A protein surface that mixes exposed aromatic rings, carboxylates and glycine-rich backbone poses an awkward chemical problem: a partner must cover the apolar parts while compensating every polar group it takes from water. Here the surface belongs to a bacterial putative 4-hydroxy-4-methyl-2-oxoglutarate aldolase, and the partner is a nanobody. All structures, and all gains, losses and ties in binding, are computed estimates rather than measurements.

Target: MQEIIEGLKRFDTATVFNALVLKLGLPNEEYTDHTIRCLLPELGSAVGFAVTAQVTTNDADGSGLEWLDYYAYLESQPGPLLAVLQDVDSRPGRGASFGDGMARVHRRLGVAGVLVEGTVRDLAGIGQVGLPVWALGTVPGHGVFRVIGFGGPVRVGQLTIHPGDLLMADGDGCVRIPVEQAADVLRLAGEVRAKEQAIFDFYAAPDFSVARMRAQTR

Starting nanobody: QVQLVESGGSLVQPGGSLRLSCAASGRTRGTAGMGWFRQAPGKEREFVAAIIWFSGSTNYADSAKGRFTLSRDNTKNTVYLQMNSLKPDDTAVYYCAAQLFYTGSRSAEAFDYWGQGTQVTVSS

Backbone model:
């Protein structure tokens, strides 16, 4: 599995999605929608297994859960990890669900990236930790910030993510790769890249013309 | 979806032992833990024991402590409830349950999937 994960990191999510289509066909919407943005694109891509939580950012009432229980959950999971947080506050997004303090702990626990259905803060500090983040956007504050549950299914954009799902995220967003298909998807991603390179070489040829494109496609 | 199938319920004498099994199938990686509840005639369903996957932590109702042991087969999606020193008060239908999220609650409402139940009878 780790060899497959390292292999996938050599591709982008668009190429991996094309490989998923070759393997599984259309329709396929196993990816985040436009509402989930890569906030630190300079940090590159992340590939890993989902660990999930639901949080509230400003609601006054809360569960008895400790943040240390959530961190113990992260520590117990085989890496690399992508942490997935869903803001289920009564008004989602009004408060930050992630910041640079959390980034420091997440990095120490083997988290390679964080996806947030909600907002984050302290982007400069998170960037200095080297932890890529995907979210709806940023806000500067929060109220009483709580974890209310972890280890269950969460929604990020149009994608419902279950604990242990294999995820790949980059500047375009996040795609889910079925674990049982990951080796084939990696192989097919290589084939997609090779075929596309041949096509791009054709476009770059000094004798390129629309007439030559037409002749090539029959 | 998670499907739970209990087995091992039986008639035993007071002081006897019994081992219940619960096999889980379906999206079992999407659960935070599993446990056992029981319901005696005319009573509400009550918590017996649960295990949290991620820490391996087990917790027990006071009525089960010292007599019951919850364990997990790490190679299978199966939990076991070893019940020793059984008493007539342990007579009940025992239900396997699974929770999607760990919330810290022992209430039945915190568990999302349930088995059909297995009858345990401890004859006077």
């Amino acid at each position: 599995m780790q060899e497959i994960i390292e292999g996938l990191k050599r591709f982008d999510t668009a190429t991996v999605f094309n490989a998923l289509v070759l393997k599984l066909g259309l329709p396929n919407e196993e990816y985040t929608d436009h509402t989930i943005r890569c906030l630190l694109p300079e940090l590159g891509s992340a590939v890993g297994f989902a660990v999930t939580a639901q949080v509230t950012t400003n609601d006054a009432d809360g569960s008895g859960l400790e943040w240390l229980d959530y961190y113990a959950y992260l520590e117990s999971q085989p890496g690399p990890l992508l942490a997935v947080l869903q803001d289920v506050d009564s008004r989602p997004g009004r408060g930050a669900s992630f910041g640079d303090g959390m980034a420091r702990v997440h990095r120490r626990l083997g988290v390679a990236g964080v996806l947030v259905e909600g907002t984050v803060r302290d982007l400069a500090g998170i960037g200095q930790v080297g932890l890529p983040v995907w979210a709806l956007g940023t806000v500067p504050g929060h109220g009483v910030f709580r974890v209310i549950g972890f280890g269950g299914p969460v929604r990020v954009g149009q994608l419902t993510i279950h604990p242990g799902d294999l995820l790949m995220a980059d500047g375009d967003g996040c795609v889910r790769i079925p674990v049982e298909q990951a080796a084939d998807v990696l192989r097919l991603a290589g084939e997609v890249r090779a075929k596309e390179q041949a096509i791009f070489d054709f476009y770059a040829a000094p004798d390129f013309s629309v007439a030559r494109m037409r002749a090539q496609t029959r | 979806q998670v499907q739970l199938v209990e087995s091992g319920g039986s008639l035993v004498q007071p002081g006897g032992s019994l081992r219940l099994s619960c096999a889980a199938s379906g999206r079992t990686r999407g659960t935070a833990g599993m446990g056992w509840f029981r319901q005696a005639p005319g009573k509400e369903r009550e918590f017996v024991a649960a295990i949290i996957w991620f820490s391996g932590s087990t917790n027990y109702a006071d009525s089960a402590k010292g007599r019951f042991t919850l364990s997990r087969d790490n190679t299978k999606n199966t939990v076991y409830l070893q019940m020793n020193s059984l008493k007539p008060d342990d007579t009940a239908v025992y239900y396997c349950a699974a929770q999607l999220f760990y919330t810290g609650s022992r209430s039945a409402e915190a568990f999302d999937y349930w088995g059909q139940g297995t009858q345990v009878t401890v004859s006077s």

Numbering runs sequentially along each chain, not by an antibody scheme. Each variant is built on, and compared with, the incumbent, meaning the best design so far. Initially, the binder's CDR3 pairs its backbone with target Phe150 and Gly152, CDR2 rests against a helix bearing Tyr73, and CDR1 reaches His162.

## Variant 1: positions 101 and 103

CDR3 takes methionine in place of Phe101 and tryptophan in place of Thr103. The phenylalanine lies across target Gln54, Gly149, Phe150 and Gly152 to Val154, while the threonine grazes Leu65 and Ile148. I'd call the pair a predicted loser for binding. No reliable pose emerges, so either the loss of a flat ring or the added bulk could be responsible.

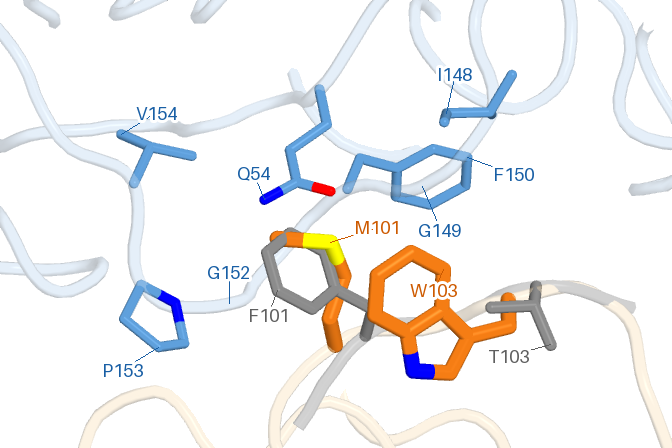
Methionine in place of Phe101 and tryptophan in place of Thr103, near target Gln54, Ile148 and Phe150, with old side chains gray, new ones orange and target residues blue. Dashes in these pictures mark polar contacts in a single prediction; the description keeps to bonds found in a majority of the models.

## Variant 2: positions 30 and 100

The edits are arginine in place of Gly30, a CDR1 residue skimming the target around Pro153 and Pro163, and glycine in place of Leu100, which contacts Pro153 and forms a backbone hydrogen bond with Gly152. Next to the incumbent, this variant is predicted to bind worse. Its placement is uncertain; arginine may crowd the interface, or glycine may slacken CDR3.

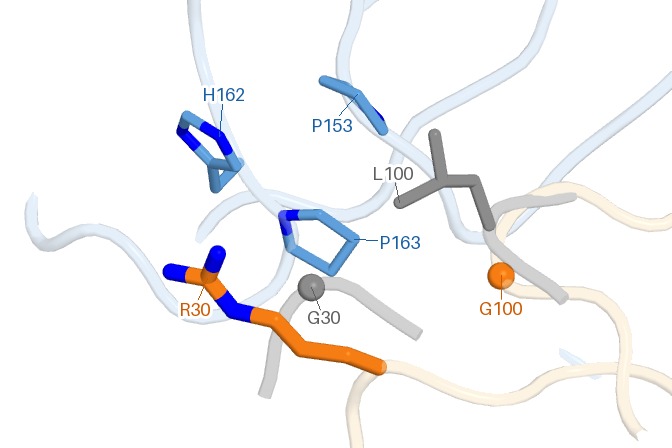
Arginine in place of Gly30 and glycine in place of Leu100, beside target Pro153, His162 and Pro163.

## Variant 3: positions 57 and 100

This variant has arginine in place of Ser57, a CDR2 residue without steady target contact, and threonine in place of Leu100, the partner of target Gly152 and Pro153. With these edits, the modelled hold on the target tightens, and the variant becomes the incumbent.

Arg57 forms salt bridges with target Glu66 and Asp69 and hydrogen-bonds to the Gly64 backbone, whereas Thr100 only brushes Phe150 and Gly151. The pose shifts: binder Ile52 and Ser55 meet Asp69, while Arg27 loses its hydrogen bond to His162 and Phe101 leaves Pro153 and Val154. Charge pairing plausibly drives the gain, although neither edit is tested alone.

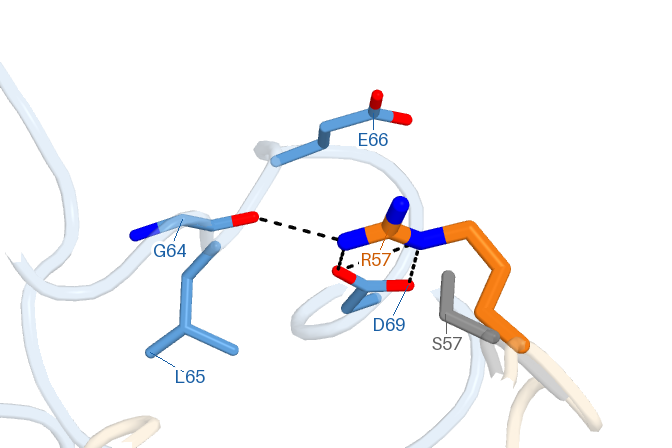
Arginine in place of Ser57 beside target Gly64, Glu66 and Asp69, with the old binder laid onto the new pose.

## Variant 4: position 54

CDR2 receives proline in place of Phe54, which lies against target Ala72, Tyr73, Ser76 and Phe150. Our calculations indicate that this edit strongly favors complex formation, and it is carried forward. Proline keeps these contacts except that with Ser76, so extra contact cannot explain the gain. Its compact ring may fit the helix more comfortably, or stiffen the loop in a suitable shape.

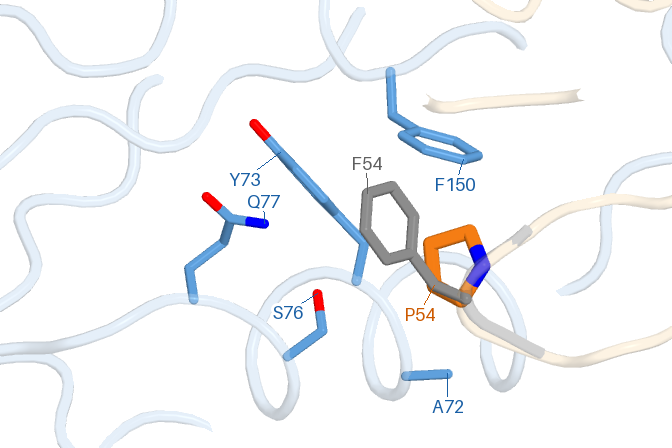
Proline in place of Phe54, against target Ala72, Tyr73, Ser76 and Phe150.

## Variant 5: position 102

Here isoleucine stands in place of Tyr102, which touches target Leu65 and Phe150 and pairs backbones with the latter. Following this edit, the complex shows essentially unchanged predicted binding, and the incumbent stays. Isoleucine preserves those interactions, although binder Ala32, Ile52 and Pro54 lose touch with Phe150. The aromatic ring at 102 appears dispensable.

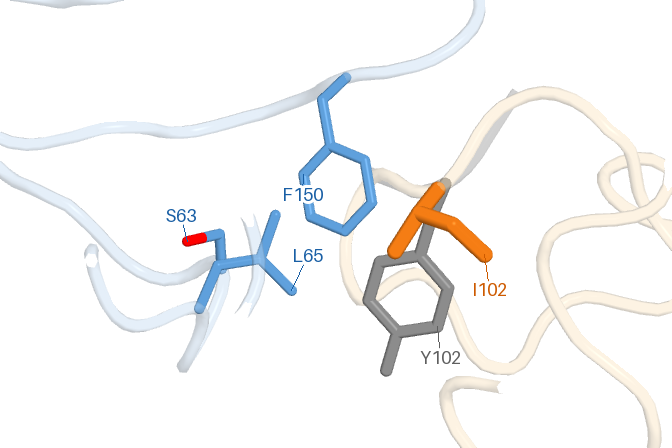
Isoleucine in place of Tyr102, beside target Leu65 and Phe150.

## Variant 6: positions 52 and 54

CDR2 takes asparagine in place of Ile52, which contacts target Asp69 and Phe150, and phenylalanine in place of Pro54, which contacts Ala72, Tyr73 and Phe150. I'd call this combination a heavy loser for predicted binding, and no dependable pose is found. Undoing the proline edit probably costs much, and a polar amide beside Phe150 may add to the penalty.

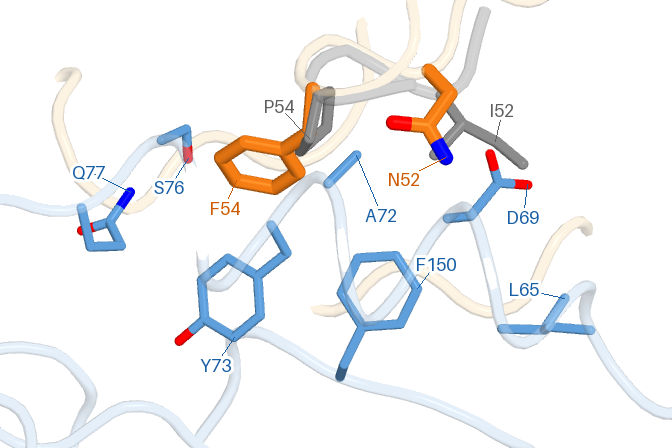
Asparagine in place of Ile52 and phenylalanine in place of Pro54, near target Asp69, Tyr73 and Phe150.

## Variant 7: positions 101 and 102

The edits are tryptophan in place of Phe101, now covering target Gln54 and Gly149 to Gly152, and glutamate in place of Tyr102, the neighbor of Leu65 and Phe150. Next to the incumbent, the variant is expected to bind about equally well, and it is not retained. Both new residues keep their predecessors' contacts, with some rearrangement elsewhere. Another flat ring seems acceptable at 101, while 102 may matter chiefly through its backbone hydrogen bond.

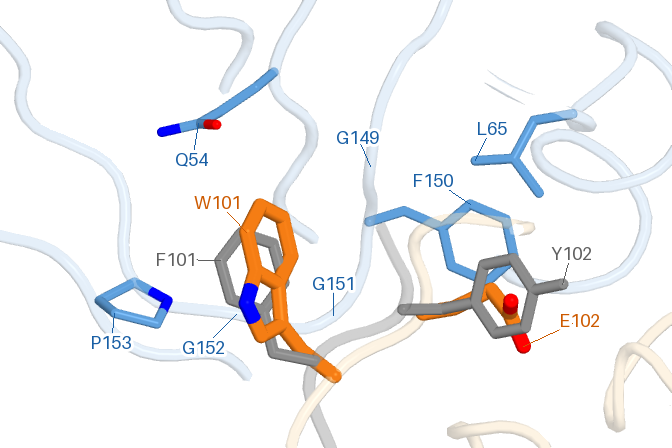
Tryptophan in place of Phe101 and glutamate in place of Tyr102, near target Gln54, Leu65 and Phe150.

## Variant 8: positions 32 and 54

This variant carries isoleucine in place of Ala32, a CDR1 residue touching target Phe150, and tyrosine in place of Pro54, which sits against Ala72, Tyr73 and Phe150. With these edits, the predicted hold loosens greatly.

Ile32 adds contacts with target Tyr73 and Gly151, and Tyr54 reaches Ser76 and hydrogen-bonds to Gln77. However, binder positions 52, 54 and 102 all stop packing against Phe150. One or both larger residues may prevent close seating around that ring.

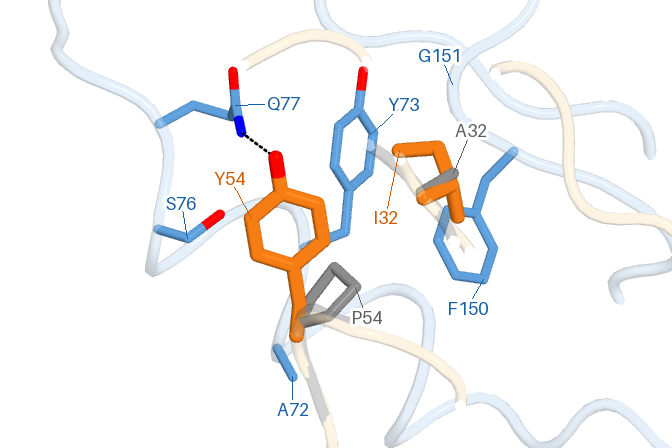
Isoleucine in place of Ala32 and tyrosine in place of Pro54, near target Tyr73, Gln77 and Phe150.

## Variant 9: positions 29 and 104

The binder receives tyrosine in place of Arg29, which grazes target Gln77 and Pro78 from CDR1, and methionine in place of Gly104, which grazes Ser63 from CDR3. Our calculations indicate that the pair strongly disfavors complex formation.

Tyr29 lies on target His162 and Pro163, while Met104 touches Gly64 and pairs backbones with Ser63. Binder Ala32, Ile52 and Pro54 all lose Phe150, suggesting that peripheral contacts come at the center's expense.

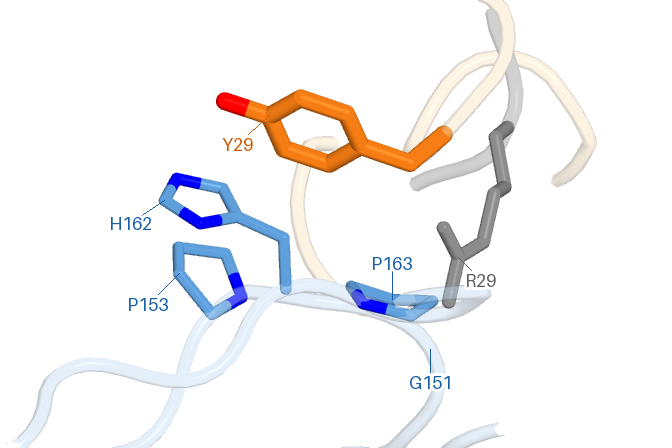
Tyrosine in place of Arg29 near target His162 and Pro163, with the old binder laid onto the new pose.

## Variant 10: position 104

The sole edit is aspartate in place of Gly104, at the fringe of target Ser63. Following it, the complex shows severely impaired binding in the model. Aspartate touches Ser63 and Gly64 and hydrogen-bonds to the latter's backbone, so the contacts do not explain the loss. CDR3 may need a conformation that glycine adopts most easily.

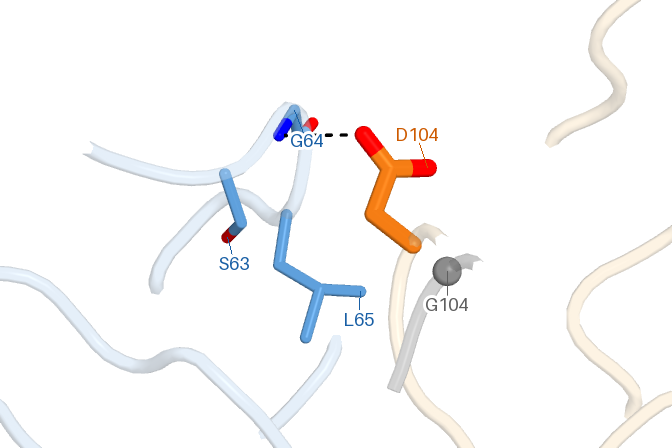
Aspartate in place of Gly104, beside target Ser63, Gly64 and Leu65.

## Variant 11: positions 32 and 103

The edits are asparagine in place of Ala32, which contacts target Phe150, and asparagine in place of Thr103, which skims Ser63, Ile148 and Gly149. I'd call the pair a predicted winner, and both edits enter the incumbent.

Asn32 touches target Tyr73 as well as Phe150, Asn103 remains marginal, and binder Arg57 stops packing on Asp69 but keeps the salt bridge. A planar amide may fit well against the two rings, though credit cannot be divided between the edits.

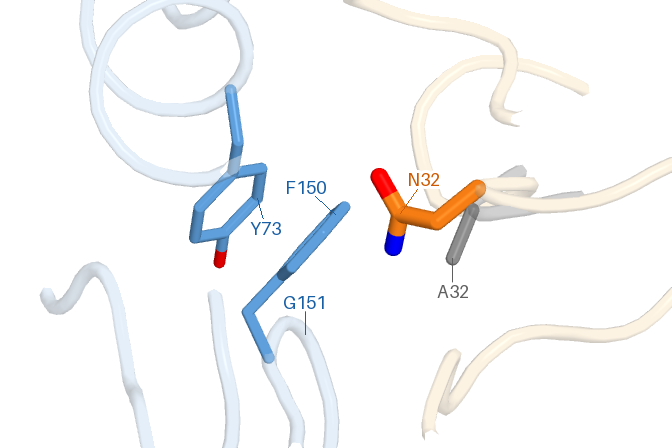
Asparagine in place of Ala32, beside target Tyr73 and Phe150.

## Variant 12: positions 32 and 57

This variant has valine in place of Asn32, the neighbor of target Tyr73 and Phe150, and threonine in place of Arg57, which engages Gly64, Glu66 and Asp69. Next to the incumbent, it is predicted to bind far worse. Valine touches the same rings, but threonine offers only a hydrogen bond to Asp69. The lost salt bridges are a likely cost, and valine may also contribute.

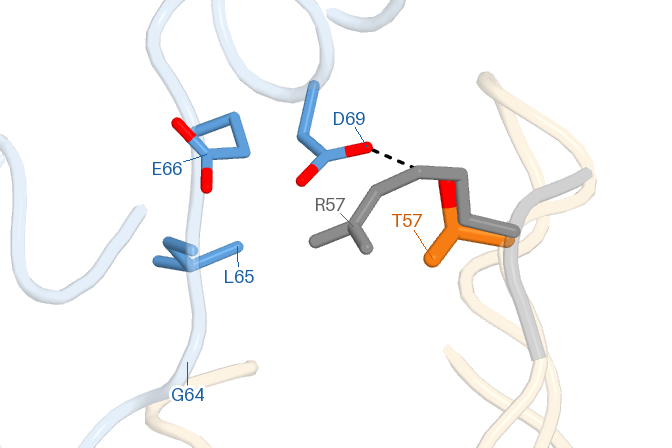
Threonine in place of Arg57, near target Gly64, Glu66 and Asp69.

## Variant 13: position 104

CDR3 takes arginine in place of Gly104, which lightly touches target Ser63 and Leu65. With this edit, the computed hold loosens. Arg104 contacts Leu65 and hydrogen-bonds to the Gly64 backbone, while binder Arg57 loses its own bond there and Ile52 and Pro54 leave Phe150. Since neutral, acidic and basic replacements all accompany losses, the difficulty is probably having a side chain here at all.

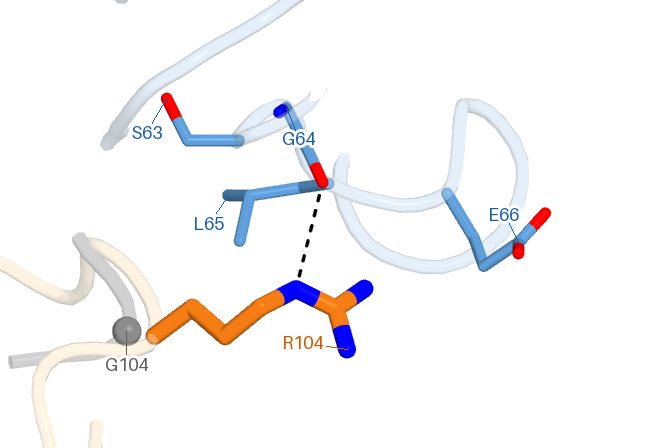
Arginine in place of Gly104, beside target Ser63, Gly64, Leu65 and Glu66.

## Variant 14: positions 32 and 52

The edits are valine in place of Asn32, against target Tyr73 and Phe150, and methionine in place of Ile52, against Asp69 and Phe150. Our calculations indicate that they strongly disfavor complex formation.

Valine retains both ring contacts, while methionine trades Phe150 for Leu65. That trade may be costly, but every variant with valine or isoleucine at 32 fares much worse, so branching near the backbone is also suspect. None tests it alone.

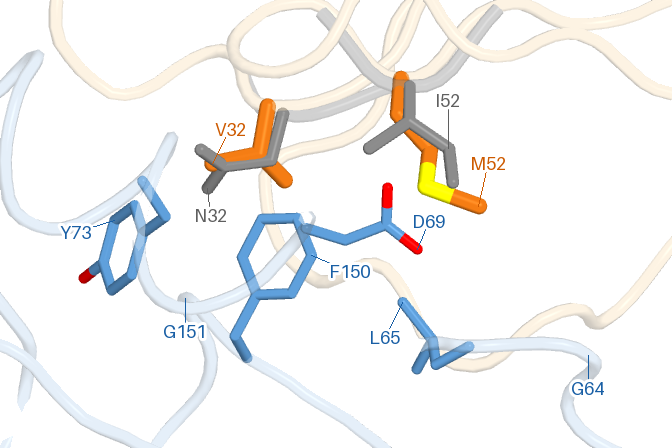
Valine in place of Asn32 and methionine in place of Ile52, near target Leu65, Asp69, Tyr73 and Phe150.

## The design and its site

The best design overall is variant 11, which differs from the start at Asn32, Pro54, Arg57, Thr100 and Asn103. It is predicted to bind far better than the starting nanobody, with a confidently modelled interface.

Final nanobody: QVQLVESGGSLVQPGGSLRLSCAASGRTRGTNGMGWFRQAPGKEREFVAAIIWPSGRTNYADSAKGRFTLSRDNTKNTVYLQMNSLKPDDTAVYYCAAQTFYNGSRSAEAFDYWGQGTQVTVSS

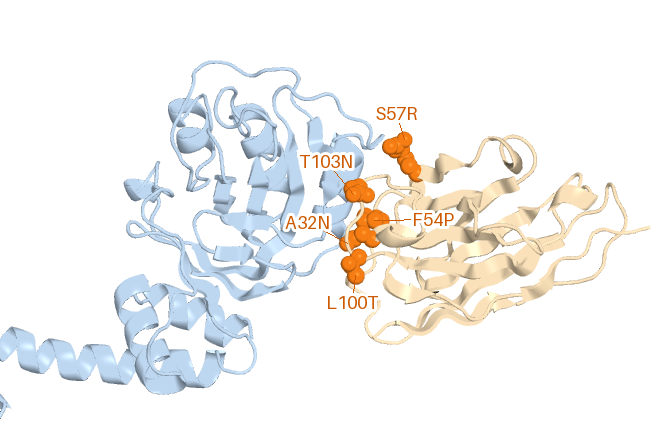
The whole final complex, with the target pale blue, the binder pale orange and side chains that differ from the start as orange spheres.

The predictions favor a binder gathered closely around target Phe150 and Tyr73. Proline at binder position 54 has the clearest support, accompanied by isoleucine at 52 and asparagine at 32. Arginine at 57 complements the target's acidic Glu66 and Asp69, with binder Ser55 adding a hydrogen bond to Asp69. In CDR3, a flat aromatic side chain appears to suit position 101, while 102 accepts varied side chains that preserve its backbone pairing with target Phe150.

The predictions argue against large aromatics at binder position 54, against replacing Gly104 and, less certainly, against valine or isoleucine at 32. They also discourage adding peripheral contacts that draw the binder away from target Phe150.